# Mutating a minibinder against a GNAT family acetyltransferase

The target was a GNAT family acetyltransferase from Gammaproteobacteria.

Target sequence: MQIYSLKDKPEHLMQLAKWHHAEWSYLNPARSFEERVTEMKEDLQGKPIPTTYVAEVDGRLLGSATILADDMSSHPELTPWLASVYVDDAQRGKGIGSTLVRRVMQHAREHGVKRLYLYTPDQEQLYARLGWSLLSRESYNGTMVTIMSIDFD

Starting binder: MSEDRKIYKEFVDEMEEAALEKFKEAGVSELAGKDQLETFKEFFEENKGKPKEEMLEIIKFFMDIFSEIIEITRENKEKDKDKDKDKQ

Predicted structure:
Amino acid sequence: MQIYSLKDKPEHLMQLAKWHHAEWSYLNPARSFEERVTEMKEDLQGKPIPTTYVAEVDGRLLGSATILADDMSSHPELTPWLASVYVDDAQRGKGIGSTLVRRVMQHAREHGVKRLYLYTPDQEQLYARLGWSLLSRESYNGTMVTIMSIDFD
Amino acid sequence: MSEDRKIYKEFVDEMEEAALEKFKEAGVSELAGKDQLETFKEFFEENKGKPKEEMLEIIKFFMDIFSEIIEITRENKEKDKDKDKDKQ
């Protein structure tokens, strides 16, 4: 298994957009497939943020994780965010998600990020095992989510 | 089916066929990913029934993203070719 930036493997963009749209449309029902693709094009520009990492084996996309500047509209003061952590259903339970998250954490550290945020409806324990701390819990677009953070240095 | 609906259907089907031919000639399957033509076809088919101007905007949307992916893929291949040359 290899981890690449989406810019290094741009052929995965449309499949990721399809996966993300199917997985998270319920949190943002007004967000179209085209809007996801357009936002993901920013990951092709070579900037430190936003950046998407993909996991691949033999050309097969396994999953992704993203660092981006803005995620929760209710918390514009929190930046940057780990977001869009996704693993193909057939590949779950193999540590791929944790590997992608650690790669984003490394990227954040390398680029001088002091604190990284995430929100999750259901993966609090996974992120706690990776060193993330609970910050708060709140309703976001009708779903209870946990906001977590991690400090670097 | 009314005559206007027949004309619309034929025109939109020809738009799709023309777009697919252009995407194939540009190397979308080879340079932007093997599933990309099917993704375009699925999305275009899901949206049939919309005004022809909106259907044209869908083609432009896919053309723009495919062009960007192809450009970056070519750049990445040139970097890999240079790495292979340095190893000789």

All structures and effects on binding described here came from computational prediction, not laboratory measurement.

Trial 1. With A32G/T39V/F61R/I69P, predicted binding deteriorated sharply relative to the starting binder, which remained the template. Binder Phe61 had rested against target Glu34 and Val37, and binder Ile69 against target Pro10. The variant could not be placed reliably, leaving its contacts unknown. Proline may have disrupted binder helix 3, and arginine may have suited the Val37 surface poorly.

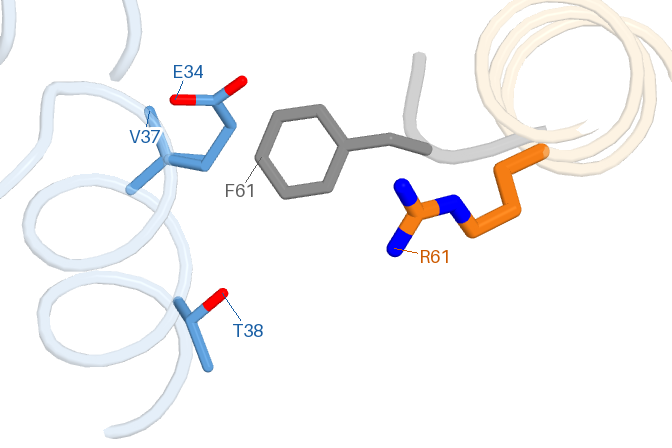
F61R, overlaid on the earlier pose, with the old side chain gray, the new one orange, and target Glu34, Val37 and Thr38 blue. The close-ups each come from a single predicted structure, whose polar contacts are dashed; only those that persist from model to model count as bonds in the text.

Trial 2. Taken together, Q36Y/F61S/I69R appeared to disfavor binding in the prediction and were dropped. Binder Tyr36 lacked glutamine's hydrogen bond to the target Glu11 backbone, while binder Ser61 left target Glu34 and Val37 for Met14. The binder shifted, and new salt bridges, including one from its Arg69 to target Glu11, apparently did not compensate.

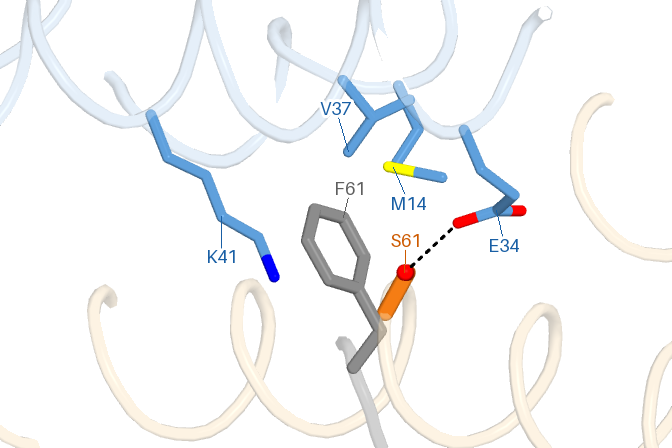
F61S near target Met14, Glu34, Val37 and Lys41, with the old binder overlaid on the new pose.

Trial 3. Once L31I/Q36S/E42D were in the sequence, predicted affinity was higher, and this variant became the template. The binder's shorter Ser36 and Asp42 preserved, respectively, the backbone hydrogen bond to target Glu11 and the salt bridge to target Lys18. Binder Ile31 newly reached target Gly59, and binder Val28 and Ala32 settled against Glu11. Closer seating of helix 2 may explain the gain.

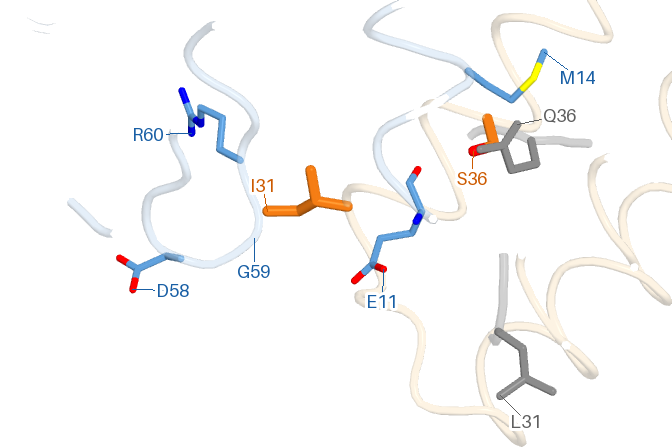
Q36S and L31I beside target Glu11, Met14 and Gly59.

Trial 4. For F43L/E68A/I69L, the predicted call was greatly reduced binding, so the template stood. Binder Leu43 kept target Phe33 but lost Glu34, binder Ala68 gave up the salt bridge to target Lys41, and binder Leu69 exchanged target Glu11 for Leu13. The hydrogen bond from binder Ser36 also disappeared, spreading the losses across both contacting helices.

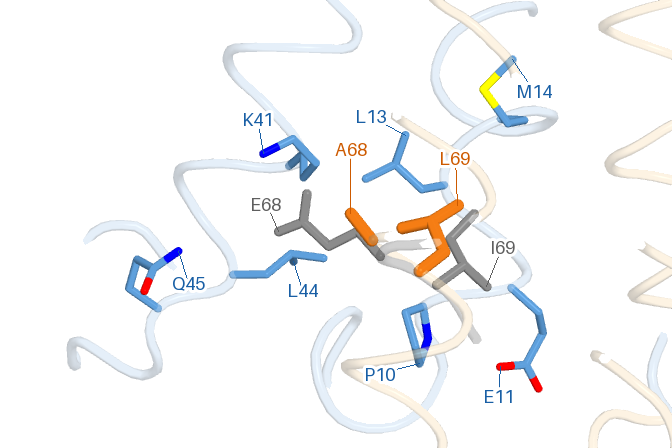
I69L and E68A with target Pro10, Glu11, Leu13 and Lys41.

Trial 5. With V28L/A32S/I58T/N76Q, modelled binding deteriorated markedly, and the template was kept. Binder Leu28 and Ser32 still met target Glu11, and binder Thr58 remained peripheral. Binder Gln76, however, lost asparagine's hydrogen bonds to the backbone of target Lys7 and Asp8. Its extra methylene may have misplaced the amide, although helix 2 also lost packing.

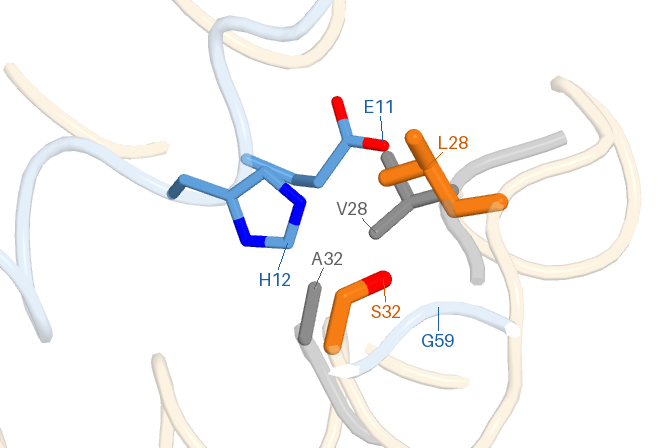
A32S and V28L near target Glu11, His12 and Gly59.

Trial 6. As a set, A32V/F61M/I65E appeared strongly unfavorable for predicted binding and were discarded. No dependable bound arrangement emerged. Binder Ile65 had lain against target Leu13, Met14 and Lys41, so burying a carboxylate there was plausibly costly, though losing the binder's Phe61 ring could also have mattered.

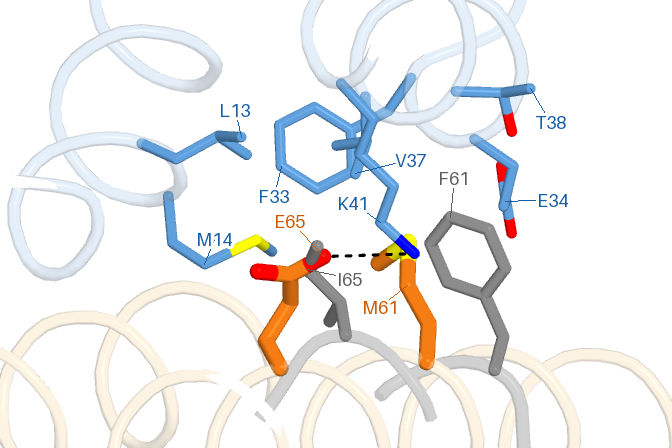
I65E and F61M with target Leu13, Met14, Val37 and Lys41.

Trial 7. Once A32G/E38D/E68A were introduced, expected affinity was lower, leaving the template in place. Binder Gly32 only grazed target Glu11, and binder Asp38 made no lasting contact. Binder Ala68 surrendered the salt bridge to target Lys41, which binder Asp64 took over. Helix 2 lost packing, perhaps because glycine is a poor helix former.

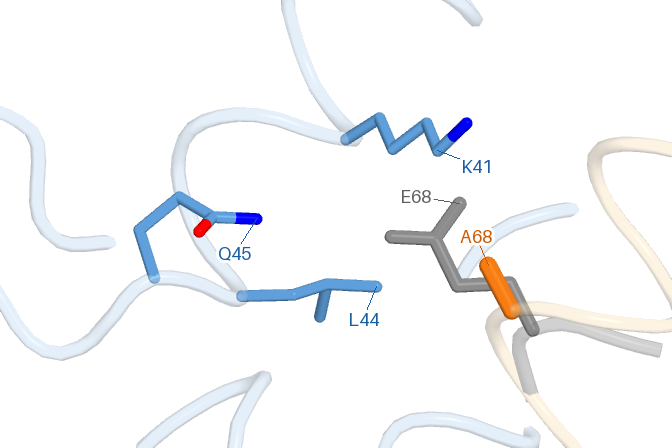
E68A beside target Lys41, Leu44 and Gln45.

Trial 8. The prediction for F43R/F62M/E68N/N76M was much weaker binding, and none was retained. Binder Arg43 gained a salt bridge to target Glu34, and binder Met62 kept phenylalanine's partners. However, binder Asn68 scarcely reached target Lys41, and binder Met76 replaced backbone hydrogen bonds with packing against target Asp8 and Pro10. Those polar losses may have outweighed the new bridge.

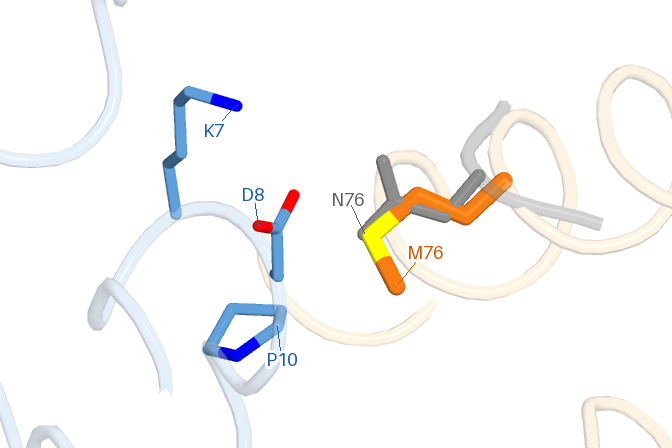
N76M beside target Lys7, Asp8 and Pro10.

Trial 9. With E38L/I65Y/T73F/K79L, computed binding deteriorated, and the template stayed. Binder Tyr65 added contact with target Val37 and a hydrogen bond to the target Met14 backbone, while K79L removed a positive charge near target Lys7. Yet binder Asn76 lost its bond to target Asp8, and binder Glu68 left target Leu44. The bulky new rings may have displaced helix 3.

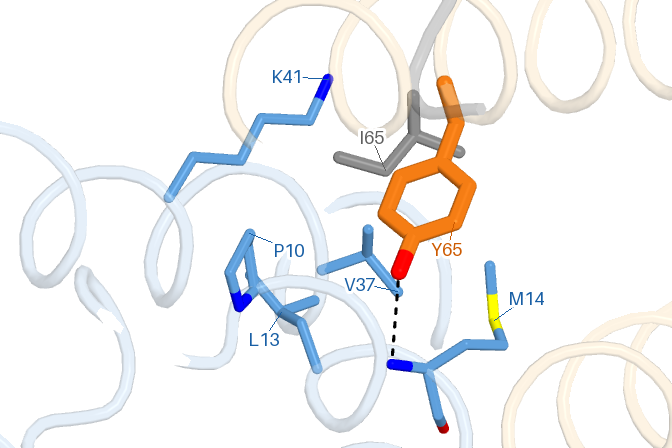
I65Y among target Leu13, Met14, Val37 and Lys41.

Trial 10. Taken together, T39V/F40M/F43H/I65S appeared to favor binding in the prediction, giving a new template. Binder His43 kept phenylalanine's packing and added a hydrogen bond to target Glu34. Binder Ser65 traded nonpolar contacts for a hydrogen bond to target Lys41, and its small size perhaps allowed the new contacts of binder Phe61 and Phe66 with target Met14. Binder Val39 kept threonine's partners, and Met40 made no steady contact. No single mutation could be credited.

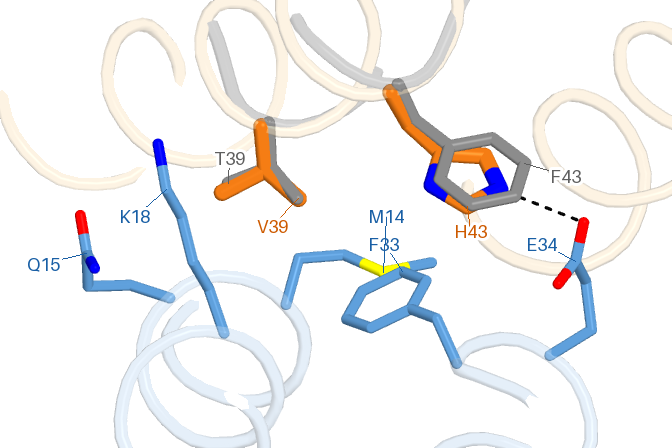
T39V and F43H with target Met14, Lys18, Phe33 and Glu34.

Trial 11. Once S29N/S65A/F66V/N76S were present, predicted affinity was lower, so they were set aside. Binder Ala65 could not hydrogen-bond to target Lys41, binder Val66 lost target Met14, and binder Ser76 no longer held the backbone of target Lys7 and Asp8. The smaller side chains probably lacked the necessary reach or chemistry.

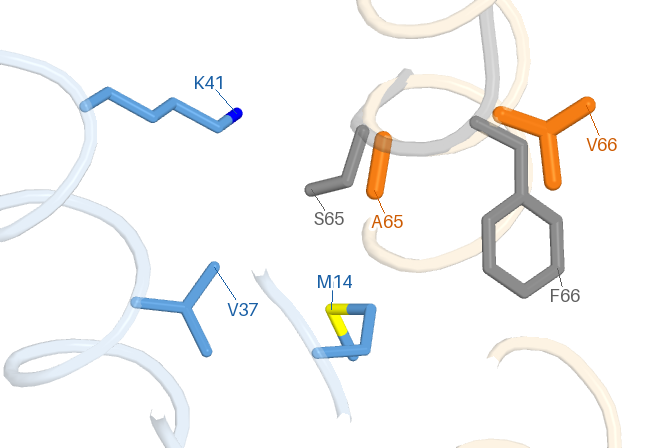
S65A and F66V near target Met14, Val37 and Lys41.

Trial 12. For A18D/K60S/S65M, the predicted call was essentially no change in binding, and the template stood. Binder positions 18 and 60 lay outside the interface. Binder Met65 replaced serine's hydrogen bond with packing against target Leu13, Val37 and Lys41, while binder Phe61 and Phe66 left target Met14. Gains and losses seemingly cancelled.

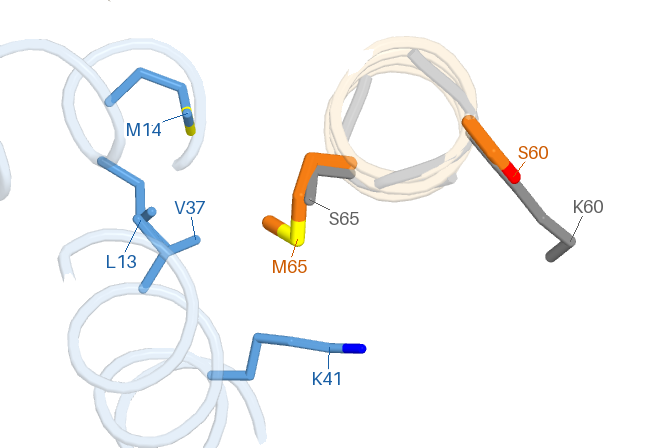
S65M and K60S with target Leu13, Met14, Val37 and Lys41.

Trial 13. With I58L/F62M/E68Q/I69L, modelled binding deteriorated relative to the template, which was retained. Binder Gln68 reduced the salt bridge with target Lys41 to a hydrogen bond, and binder Leu69 exchanged target Glu11 for Met14, which binder Phe61 lost. Binder Met62 kept the same partners, and new packing of binder Leu58 against target Glu34 was apparently insufficient compensation.

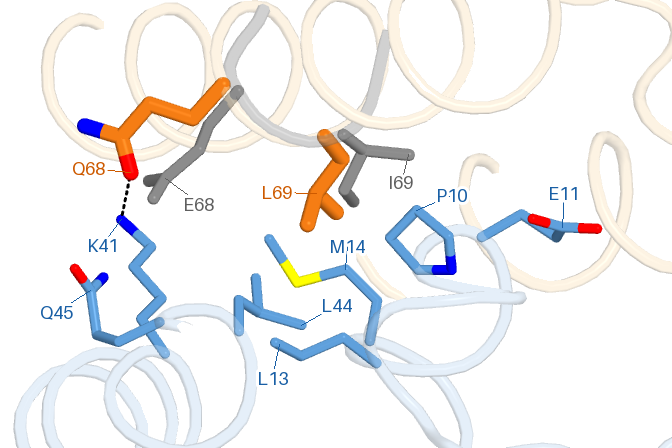
I69L and E68Q near target Pro10, Glu11, Met14 and Lys41.

Trial 14. As a group, E21K/L56E/D64K/E68L appeared binding-neutral in the prediction and were not adopted. Of these binder residues, only Leu68 touched the target, losing the salt bridge but lying against target Lys41 and Leu44. This suggested that the charge was dispensable when a nonpolar side chain covered enough of that surface.

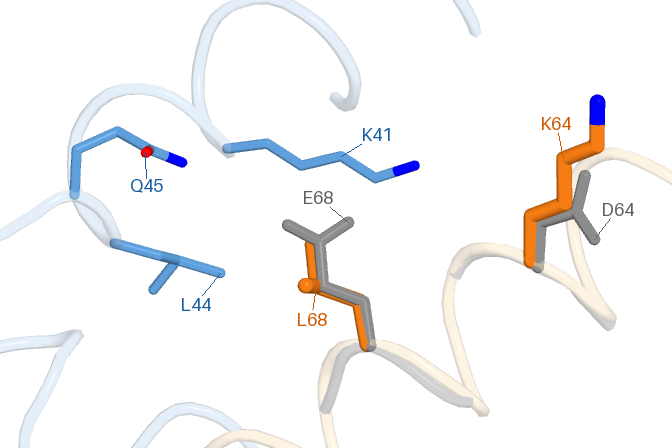
E68L and D64K beside target Lys41, Leu44 and Gln45.

Trial 15. Once M55L/D64K/S65M were in place, expected affinity was about the same, and the template remained. Binder Met65 again traded a hydrogen bond for packing, here against target Met14, Val37 and Lys41, as binder Phe61 and Phe66 lost Met14. Binder Lys64 approached the similarly charged target Lys41 without an evident net penalty.

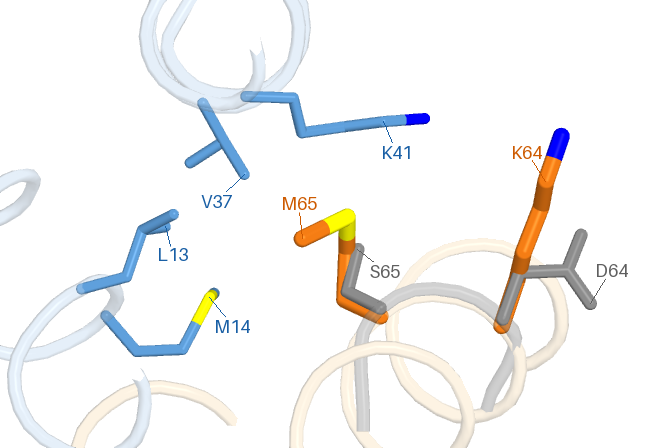
S65M and D64K near target Met14, Val37 and Lys41.

Trial 16. The prediction for D35E/S36Q/E68N/I72F was reduced binding, and the set was dropped. Binder Gln36 and Phe72 preserved the existing contacts, and binder Glu35 gained target Gln15. Binder Asn68 hydrogen-bonded to target Lys41 without the charge pairing, while binder Ile69 lost target Glu11 and Leu13. Either loss could have contributed.

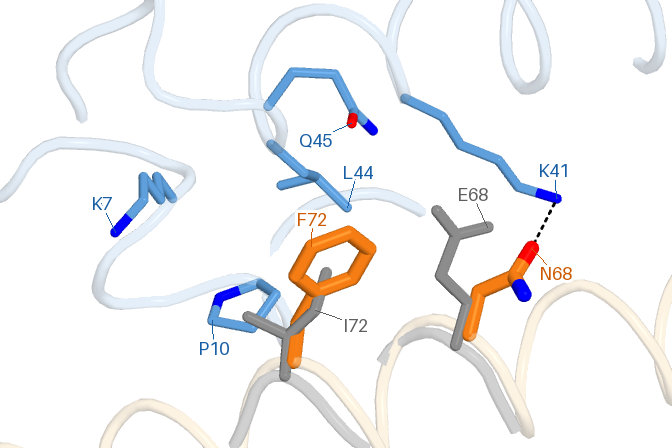
I72F and E68N with target Pro10, Lys41 and Leu44.

The best design overall was the template from trial 10, which carried L31I/Q36S/T39V/F40M/E42D/F43H/I65S and was predicted to bind better than the start, with a confidently modelled interface.

Final binder: MSEDRKIYKEFVDEMEEAALEKFKEAGVSEIAGKDSLEVMKDHFEENKGKPKEEMLEIIKFFMDSFSEIIEITRENKEKDKDKDKDKQ

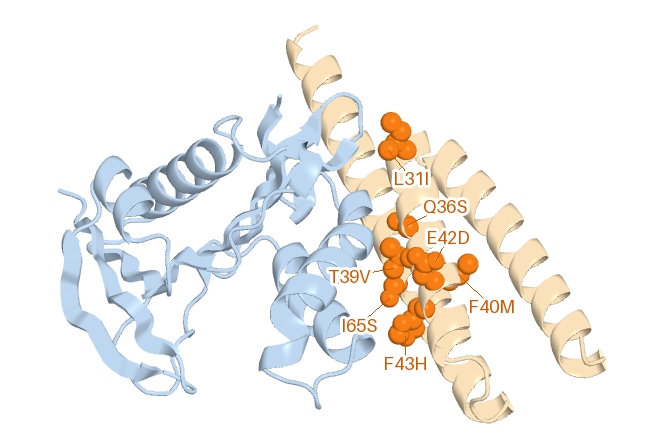
The final complex, with the target pale blue, the binder pale orange and the side chains that differ from the start as orange spheres.

The predictions favored a nonpolar center, with binder Val39, Phe61, Phe62 and Phe66 around target Met14, and binder Ile69 and Ile72 over target Pro10. Around it they favored well-placed polar groups: binder Ser36 and Asn76 bonding to the target backbone, binder Asp42 pairing with target Lys18, and binder His43 bonding to target Glu34. Facing target Lys41, either polar bonding or packing served, with serine or methionine at binder position 65 and glutamate or leucine at 68.

Because mutations always came in groups, the warnings were tentative. The predictions argued against replacing binder Phe61, Ile69 or Asn76, placing glutamate or tyrosine at 65, using alanine or a neutral amide at 68, and introducing proline or glycine into the contacting helices.